Tuning an antibody against a plant U-box domain

The target was the U-box domain of U-box domain-containing protein 34 from Arabidopsis thaliana.

Target sequence: RAPSHYFCPILREIMEEPEIAADGFTYERKAILAWLEKHNISPVTRQKLDHFKLTPNHTLRSAIRDWKSRVRFS

Starting antibody Fv: VH: QVQLVQSGAEVKKPGASVKVSCKAFGYSLTFYYVHWVRQAPGQGLEWVGWIVFEFGKKNYAQKFQGRVTMTRDTSISTAYMELSRLRSDDTAVYYCARELIGQLYMDIWGQGTMVTVSS VL: DIQMTQSPSSVSASVGDRVTIACRASESIYNFLNWYQQRPGKAPQLLIYAASSLQSGVPSRFSGSGSGTDFTLTINSLQPEDFATYYCQQGGGADSTFGGGTKLEIK

Backbone model:
Amino acid sequence: RAPSHYFCPILREIMEEPEIAADGFTYERKAILAWLEKHNISPVTRQKLDHFKLTPNHTLRSAIRDWKSRVRFS
Amino acid sequence: QVQLVQSGAEVKKPGASVKVSCKAFGYSLTFYYVHWVRQAPGQGLEWVGWIVFEFGKKNYAQKFQGRVTMTRDTSISTAYMELSRLRSDDTAVYYCARELIGQLYMDIWGQGTMVTVSS
Amino acid sequence: DIQMTQSPSSVSASVGDRVTIACRASESIYNFLNWYQQRPGKAPQLLIYAASSLQSGVPSRFSGSGSGTDFTLTINSLQPEDFATYYCQQGGGADSTFGGGTKLEIK
């Protein structure tokens, strides 16, 4: 079973392209981009976002890839 | 206050379909998953599925794949569950319940909708 | 699919008693276990989330513990209003599953 923080908070799917938003939470890139087209508040905290810049979460992406690799070869 | 209000009781014949509604009053469901959970008379709770209200993405319990459809109308803050090819063992109270994105629990439940399937 | 096994299926107890209800998951669900109370004729209500966190407005006589596969709901000093059915529920993944329920009857 994958750790819960590997799942996008919006889609509840394991993330392929995890992105950190201004609220400090990590989302699937396509989901948070679609969200920001319509909303200026955090999906999780419901507080106004200071900016719309997204930053790749490289550490989380690596962890997810490592986990998938272990499951595939176990 | 904060409410989820469901449509009224339904009586259906085997083979028919039923569509239950669940409307949020006093707020928008933008930030929520809406779950559907049923309870046959004298029985326990059985999870049917959820819908991500804002995006319409759905996930159904395997038992209901192919018979259930969850939809929503964002303009009236209403979620729907439709169950087709009804049989007598679908007789149950159907609840909607909300989960705030990021919380992983259902905090507010609708009052329930009794669906009776009989000849 | 993760299966949730709840025990006992029913229990009779007196006001003032301490009651313990068990819930077991078929595989680790970490701490993503919730407890709900359902009074007769009513919708379920959340009591505890994340195994041990008490929902706002829930009396402190309710407590939850456990992690991994084994979880416990404890009611200290049972009150008449605690006559209800209690359900555990796993909610940390894409799917959700409820336990079979524990009916608490007051002697």

Every structure and outcome here was computed, and none was confirmed by experiment. Numbering runs sequentially along each chain. Antibody residues are marked VH or VL, and unmarked ones belong to the target.

The starting design leaned mainly on VH. In CDR-H1, VH Phe31 lay against Trp35, Ile41, Pro43 and Arg46, while VH Tyr33 hydrogen-bonded to the backbone of Pro9 and Ile10. CDR-H2 spanned that target loop and the helix carrying Trp35, and CDR-H3 reached Pro9, Arg12, Pro43 and Arg46. VL touched Arg1 and Ser4.

Trial 1. The swap VH K57Y was made in CDR-H2, and the predicted outcome for binding was a decline. The lysine had rested on Leu11 and Glu13, forming a salt bridge with the latter. Tyrosine kept only the Leu11 contact, and new contacts elsewhere apparently did not compensate in this setting.

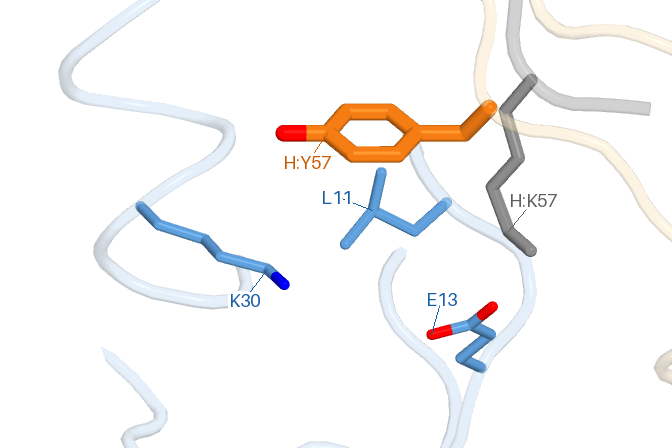
VH K57Y, with the old side chain gray, the new one orange, and target Leu11, Glu13 and Lys30 blue. Each close-up shows one of several predicted models, with close polar atoms joined by dashes; the text goes by what most predictions agree on, which may be fewer bonds.

Trial 2. The VL E27R variant's affinity was estimated to be lower than the baseline's. This CDR-L1 glutamate had only grazed Arg1, and the new arginine could not be placed reliably. Repulsion between positive charges is a possible but uncertain explanation.

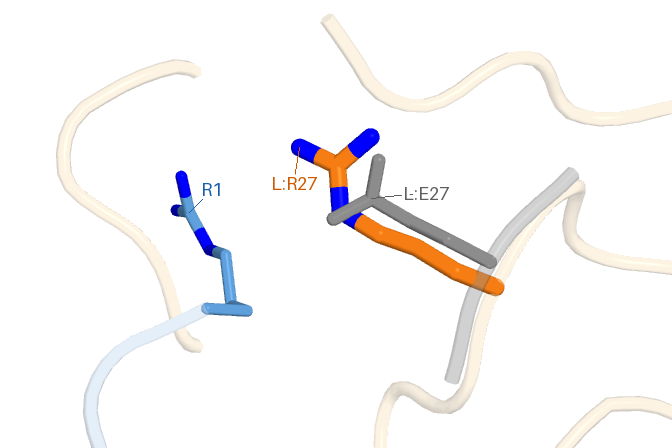
VL E27R with target Arg1.

Trial 3. The binder with VH T30W/VL Q90E was predicted to underperform the baseline. It sat differently on the target: VH Thr30 in CDR-H1 had touched Trp35, whereas the tryptophan met Arg1, Ser4 and Phe7. In CDR-L3, VL Gln90 had hydrogen-bonded to Arg1, but the glutamate found no lasting partner. Either swap could have driven the shift.

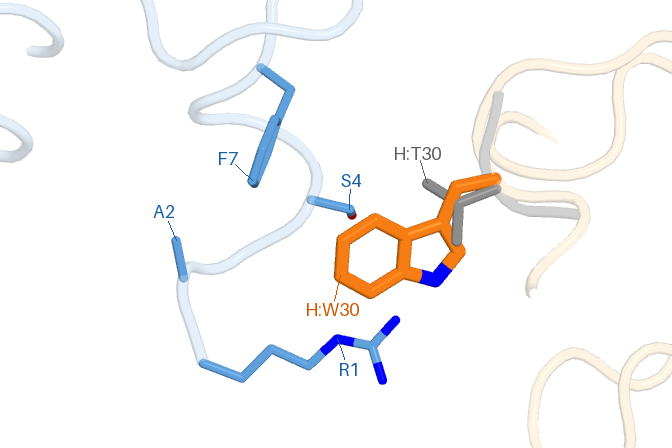
VH T30W with target Arg1, Ser4 and Phe7, the old binder laid onto the new pose.

Trial 4. When VH F55L was modeled, the complex was stabilized, and this variant became the baseline. The CDR-H2 phenylalanine had contacted Ile10, Leu11, Ala31, Ala34 and Trp35. Leucine kept just the alanines, while VH Tyr33 settled against Ile10. A smaller hydrophobic side chain may fit this helix face more comfortably, even while touching less of it.

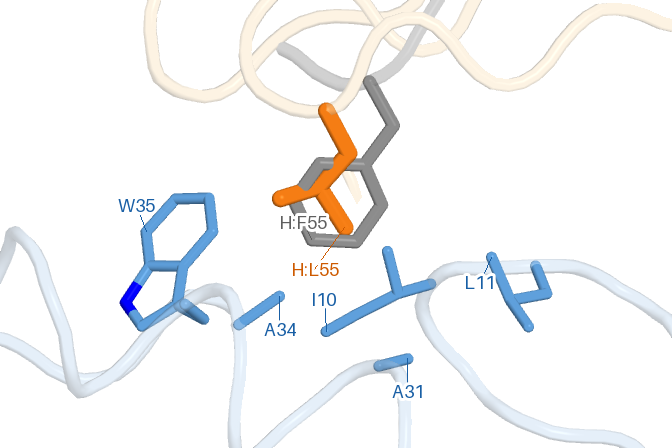
VH F55L with target Ile10, Leu11, Ala31, Ala34 and Trp35.

Trial 5. When VH Y33S was introduced, the predicted complex was weaker. The tyrosine had hydrogen-bonded to the backbone of Pro9 and Ile10 and leaned on Ile10 and Arg12. Serine merely brushed Ile10. It also carries a hydroxyl, but was presumably too short to deliver it to the same place.

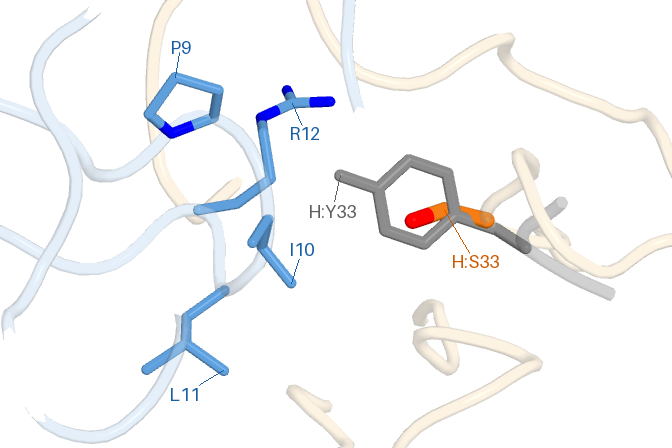
VH Y33S with target Pro9, Ile10, Leu11 and Arg12.

Trial 6. Scoring VH K57Y again, now alongside VH Leu55, suggested better predicted binding, and the swap was kept. The Glu13 salt bridge was lost as before, but this time tyrosine reached Ala31 as well as Leu11, and VH Leu55 gained contact with Trp35. Only VH F55L distinguished this from trial 1, so the smaller neighbor may have made room for the ring.

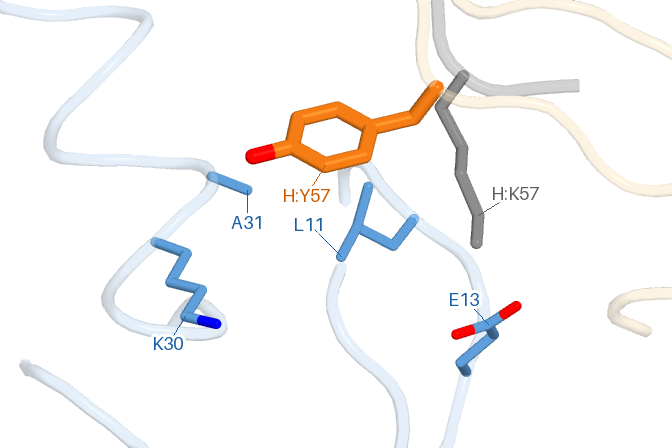
VH K57Y with target Leu11, Glu13, Lys30 and Ala31.

Trial 7. The paired swap VH E99M/L104D was made in CDR-H3, and the predicted outcome was an improvement, so both joined the baseline. VH Glu99 had formed a salt bridge with Arg12, which VH Leu104 hardly reached. Now methionine lay against the arginine and aspartate supplied the bridge, while VH Trp50 and the VH Gln103 backbone also engaged it. Arginine offers both a hydrocarbon stem and a charged tip, which may explain the fit, though neither swap can be credited alone.

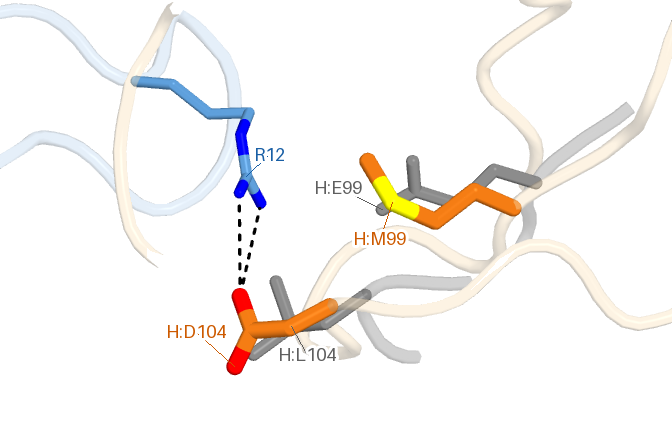
VH E99M/L104D with target Arg12.

Trial 8. The VH D104Y variant's affinity was estimated to be close to that of the baseline, which was retained. Tyrosine traded the salt bridge with Arg12 for packing against it, suggesting that a negative charge was optional here.

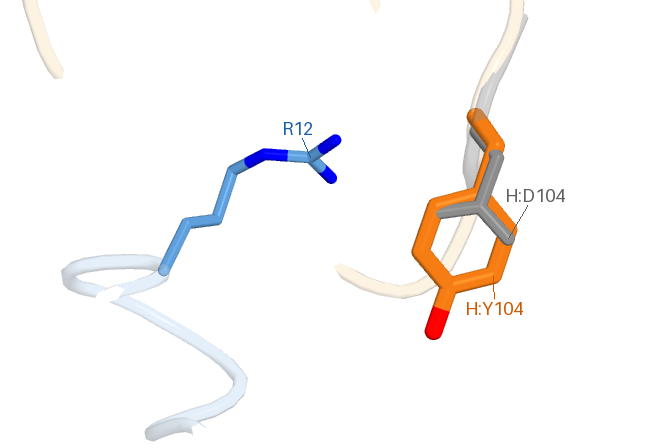
VH D104Y with target Arg12.

Trial 9. The binder with VH W50Y/I101F was predicted to match the baseline and was set aside. In CDR-H2, VH Tyr50 stayed against Arg12 but exchanged packing with Leu11 for a hydrogen bond to its backbone. In CDR-H3, VH Phe101 added Trp35 to the existing Pro43 contact. Meanwhile VH Leu55 left Trp35 and VH Asp104 lost its salt bridge, so gains and losses may have canceled.

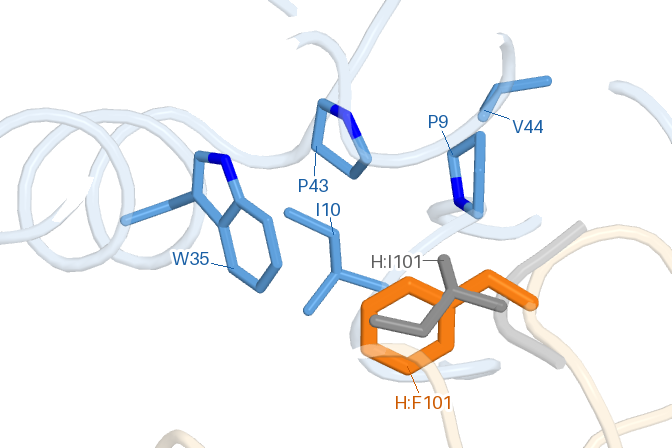
VH I101F with target Pro9, Ile10, Trp35, Pro43 and Val44.

Trial 10. When VH E54W/Q103E was modeled, the complex was greatly destabilized. In CDR-H2, VH Glu54 had nestled against Trp35, Lys38 and His39. Tryptophan kept those neighbors but lost the hydrogen bonds to Lys38 and His39. VH Glu103 in CDR-H3 preserved the glutamine's backbone bond to Arg12. That points toward the tryptophan, although the swaps were not tested separately.

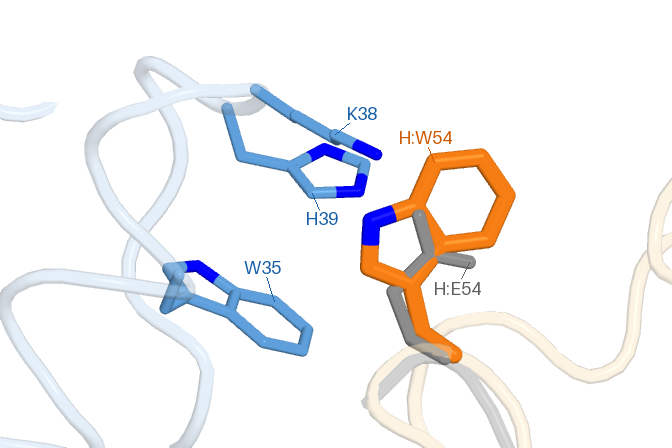
VH E54W with target Trp35, Lys38 and His39.

Trial 11. With VH I101L introduced, the complex was computed to be weaker. Isoleucine had touched Pro43, and leucine touched both Pro43 and Trp35. The contacts do not explain the decline.

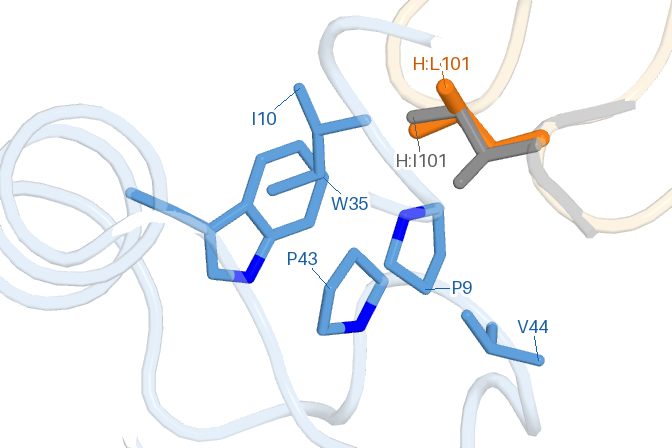
VH I101L with target Pro9, Ile10, Trp35, Pro43 and Val44.

Trial 12. Scoring VH E54D/VL A94H suggested essentially unchanged predicted binding, and the baseline stood. Aspartate preserved the glutamate's hydrogen bonds and replaced packing against Lys38 with a salt bridge. In CDR-L3, alanine had rested on Arg12, whereas histidine bonded to its backbone and touched Glu13. Either acid seemed acceptable at VH position 54, at least in this pairing.

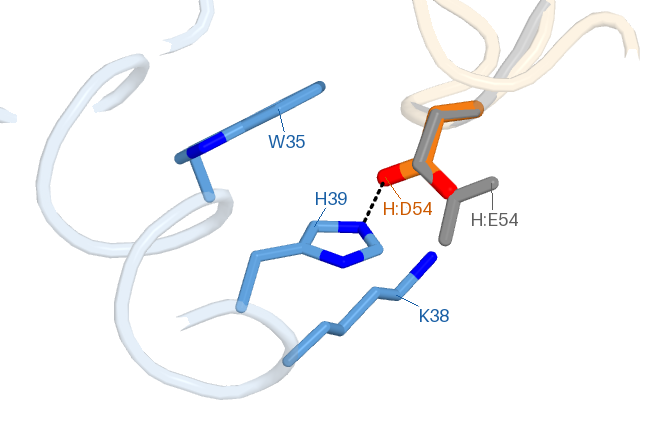
VH E54D with target Trp35, Lys38 and His39.

Trial 13. The swap VH L100E was made in CDR-H3, and predicted binding declined. Leucine had lain against Arg46, and glutamate formed a salt bridge with it instead. The charge pair may not have repaid the lost nonpolar contact and the cost of shedding water.

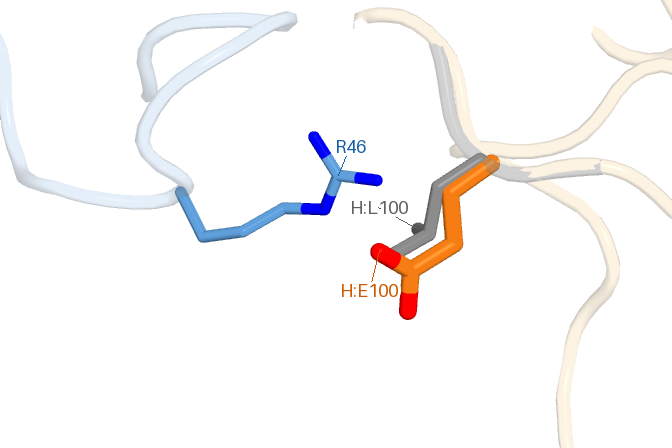
VH L100E with target Arg46.

Trial 14. The VL G92I variant's estimated affinity was near the baseline's, and the swap was dropped. The CDR-L3 glycine had skimmed Arg1 and Arg12, and isoleucine only skimmed Arg12. The VH Asp104 salt bridge disappeared, again without an evident net cost.

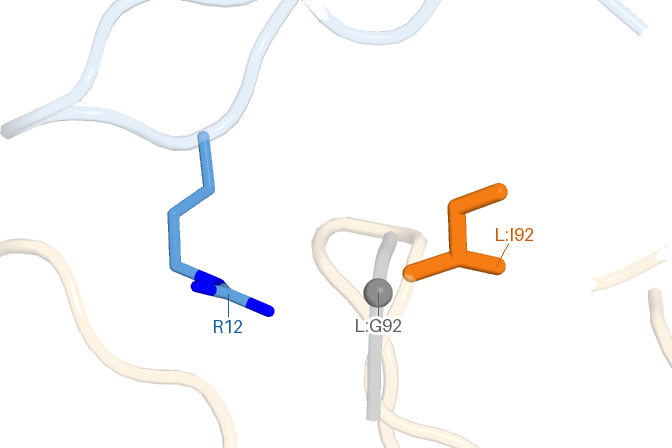
VL G92I with target Arg12.

Trial 15. The binder with VH T30M/VL Q90W was expected to match the baseline and was not carried forward. Methionine added Trp35 to the threonine's His39 contact, and tryptophan reached Arg1 where glutamine by now had no stable partner. Other contacts with Arg12 and Ser4 fell away, perhaps offsetting these gains.

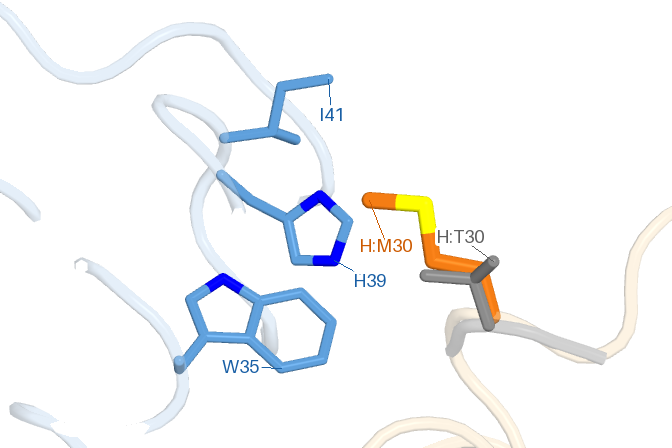
VH T30M with target Trp35, His39 and Ile41.

Trial 16. When VH M99N/I101F was modeled, the complex was sharply destabilized. Asparagine replaced methionine's packing against Arg12 with a hydrogen bond, and phenylalanine again added Trp35 to Pro43. Arg12 gained a bond from VH Tyr33 but lost those from VH Asp104 and the VL Gly93 backbone. Since VH I101F was tolerated in trial 9, asparagine is the likelier cause, though that trial also involved a partner swap.

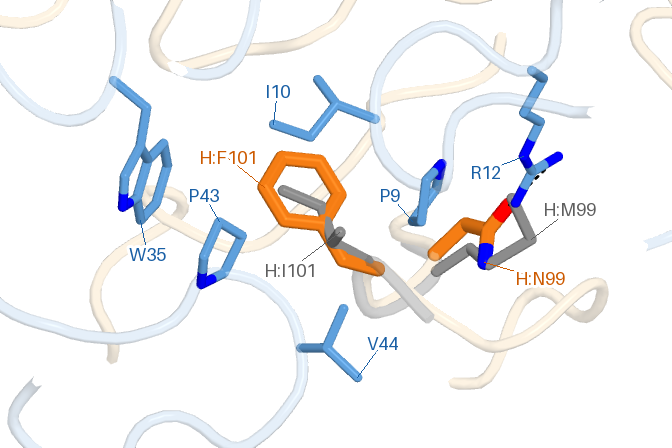
VH M99N/I101F with target Pro9, Ile10, Arg12, Trp35 and Pro43.

The best design was the baseline from trial 7, carrying VH F55L/K57Y/E99M/L104D. It was predicted to bind far better than the start, with a confidently modeled interface.

Final sequence: VH: QVQLVQSGAEVKKPGASVKVSCKAFGYSLTFYYVHWVRQAPGQGLEWVGWIVFELGYKNYAQKFQGRVTMTRDTSISTAYMELSRLRSDDTAVYYCARMLIGQDYMDIWGQGTMVTVSS VL: DIQMTQSPSSVSASVGDRVTIACRASESIYNFLNWYQQRPGKAPQLLIYAASSLQSGVPSRFSGSGSGTDFTLTINSLQPEDFATYYCQQGGGADSTFGGGTKLEIK

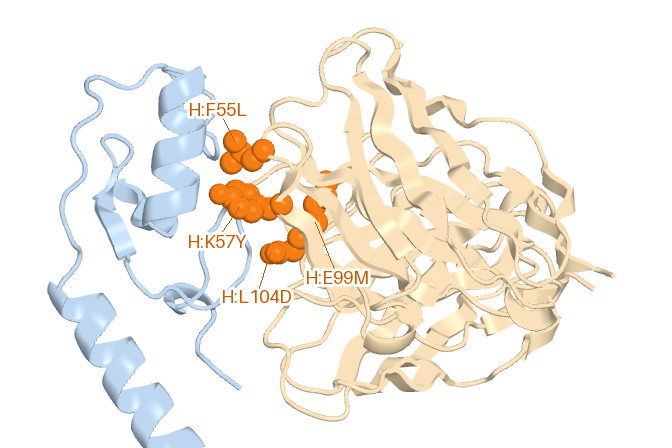
The final complex, with the target pale blue, the binder pale orange and the VH F55L/K57Y/E99M/L104D side chains as orange spheres.

Overall, the predictions favored a binder that gripped the target loop from Pro9 to Arg12. VH Tyr33 reached its backbone, while VH Trp50, VH Met99 and backbone groups from both CDR3 loops surrounded Arg12, joined by either aspartate or tyrosine at VH position 104. Along the helix, they favored VH Leu55 over phenylalanine, VH Tyr57 only alongside that leucine, and a hydrogen-bonding acid at VH position 54 facing Lys38 and His39. Around Pro43 and Arg46, hydrophobic VH Phe31, VH Leu100 and VH Ile101 carried the interface.

The predictions argued against shrinking VH Tyr33, making VH Leu100 acidic, replacing VH Ile101 with leucine or putting arginine at VL position 27. Paired swaps also cast doubt on tryptophan at VH positions 30 and 54 and on asparagine at VH position 99. Extra contacts and new salt bridges did not reliably improve predicted binding, and the fit of each side chain among its neighbors appeared to matter more.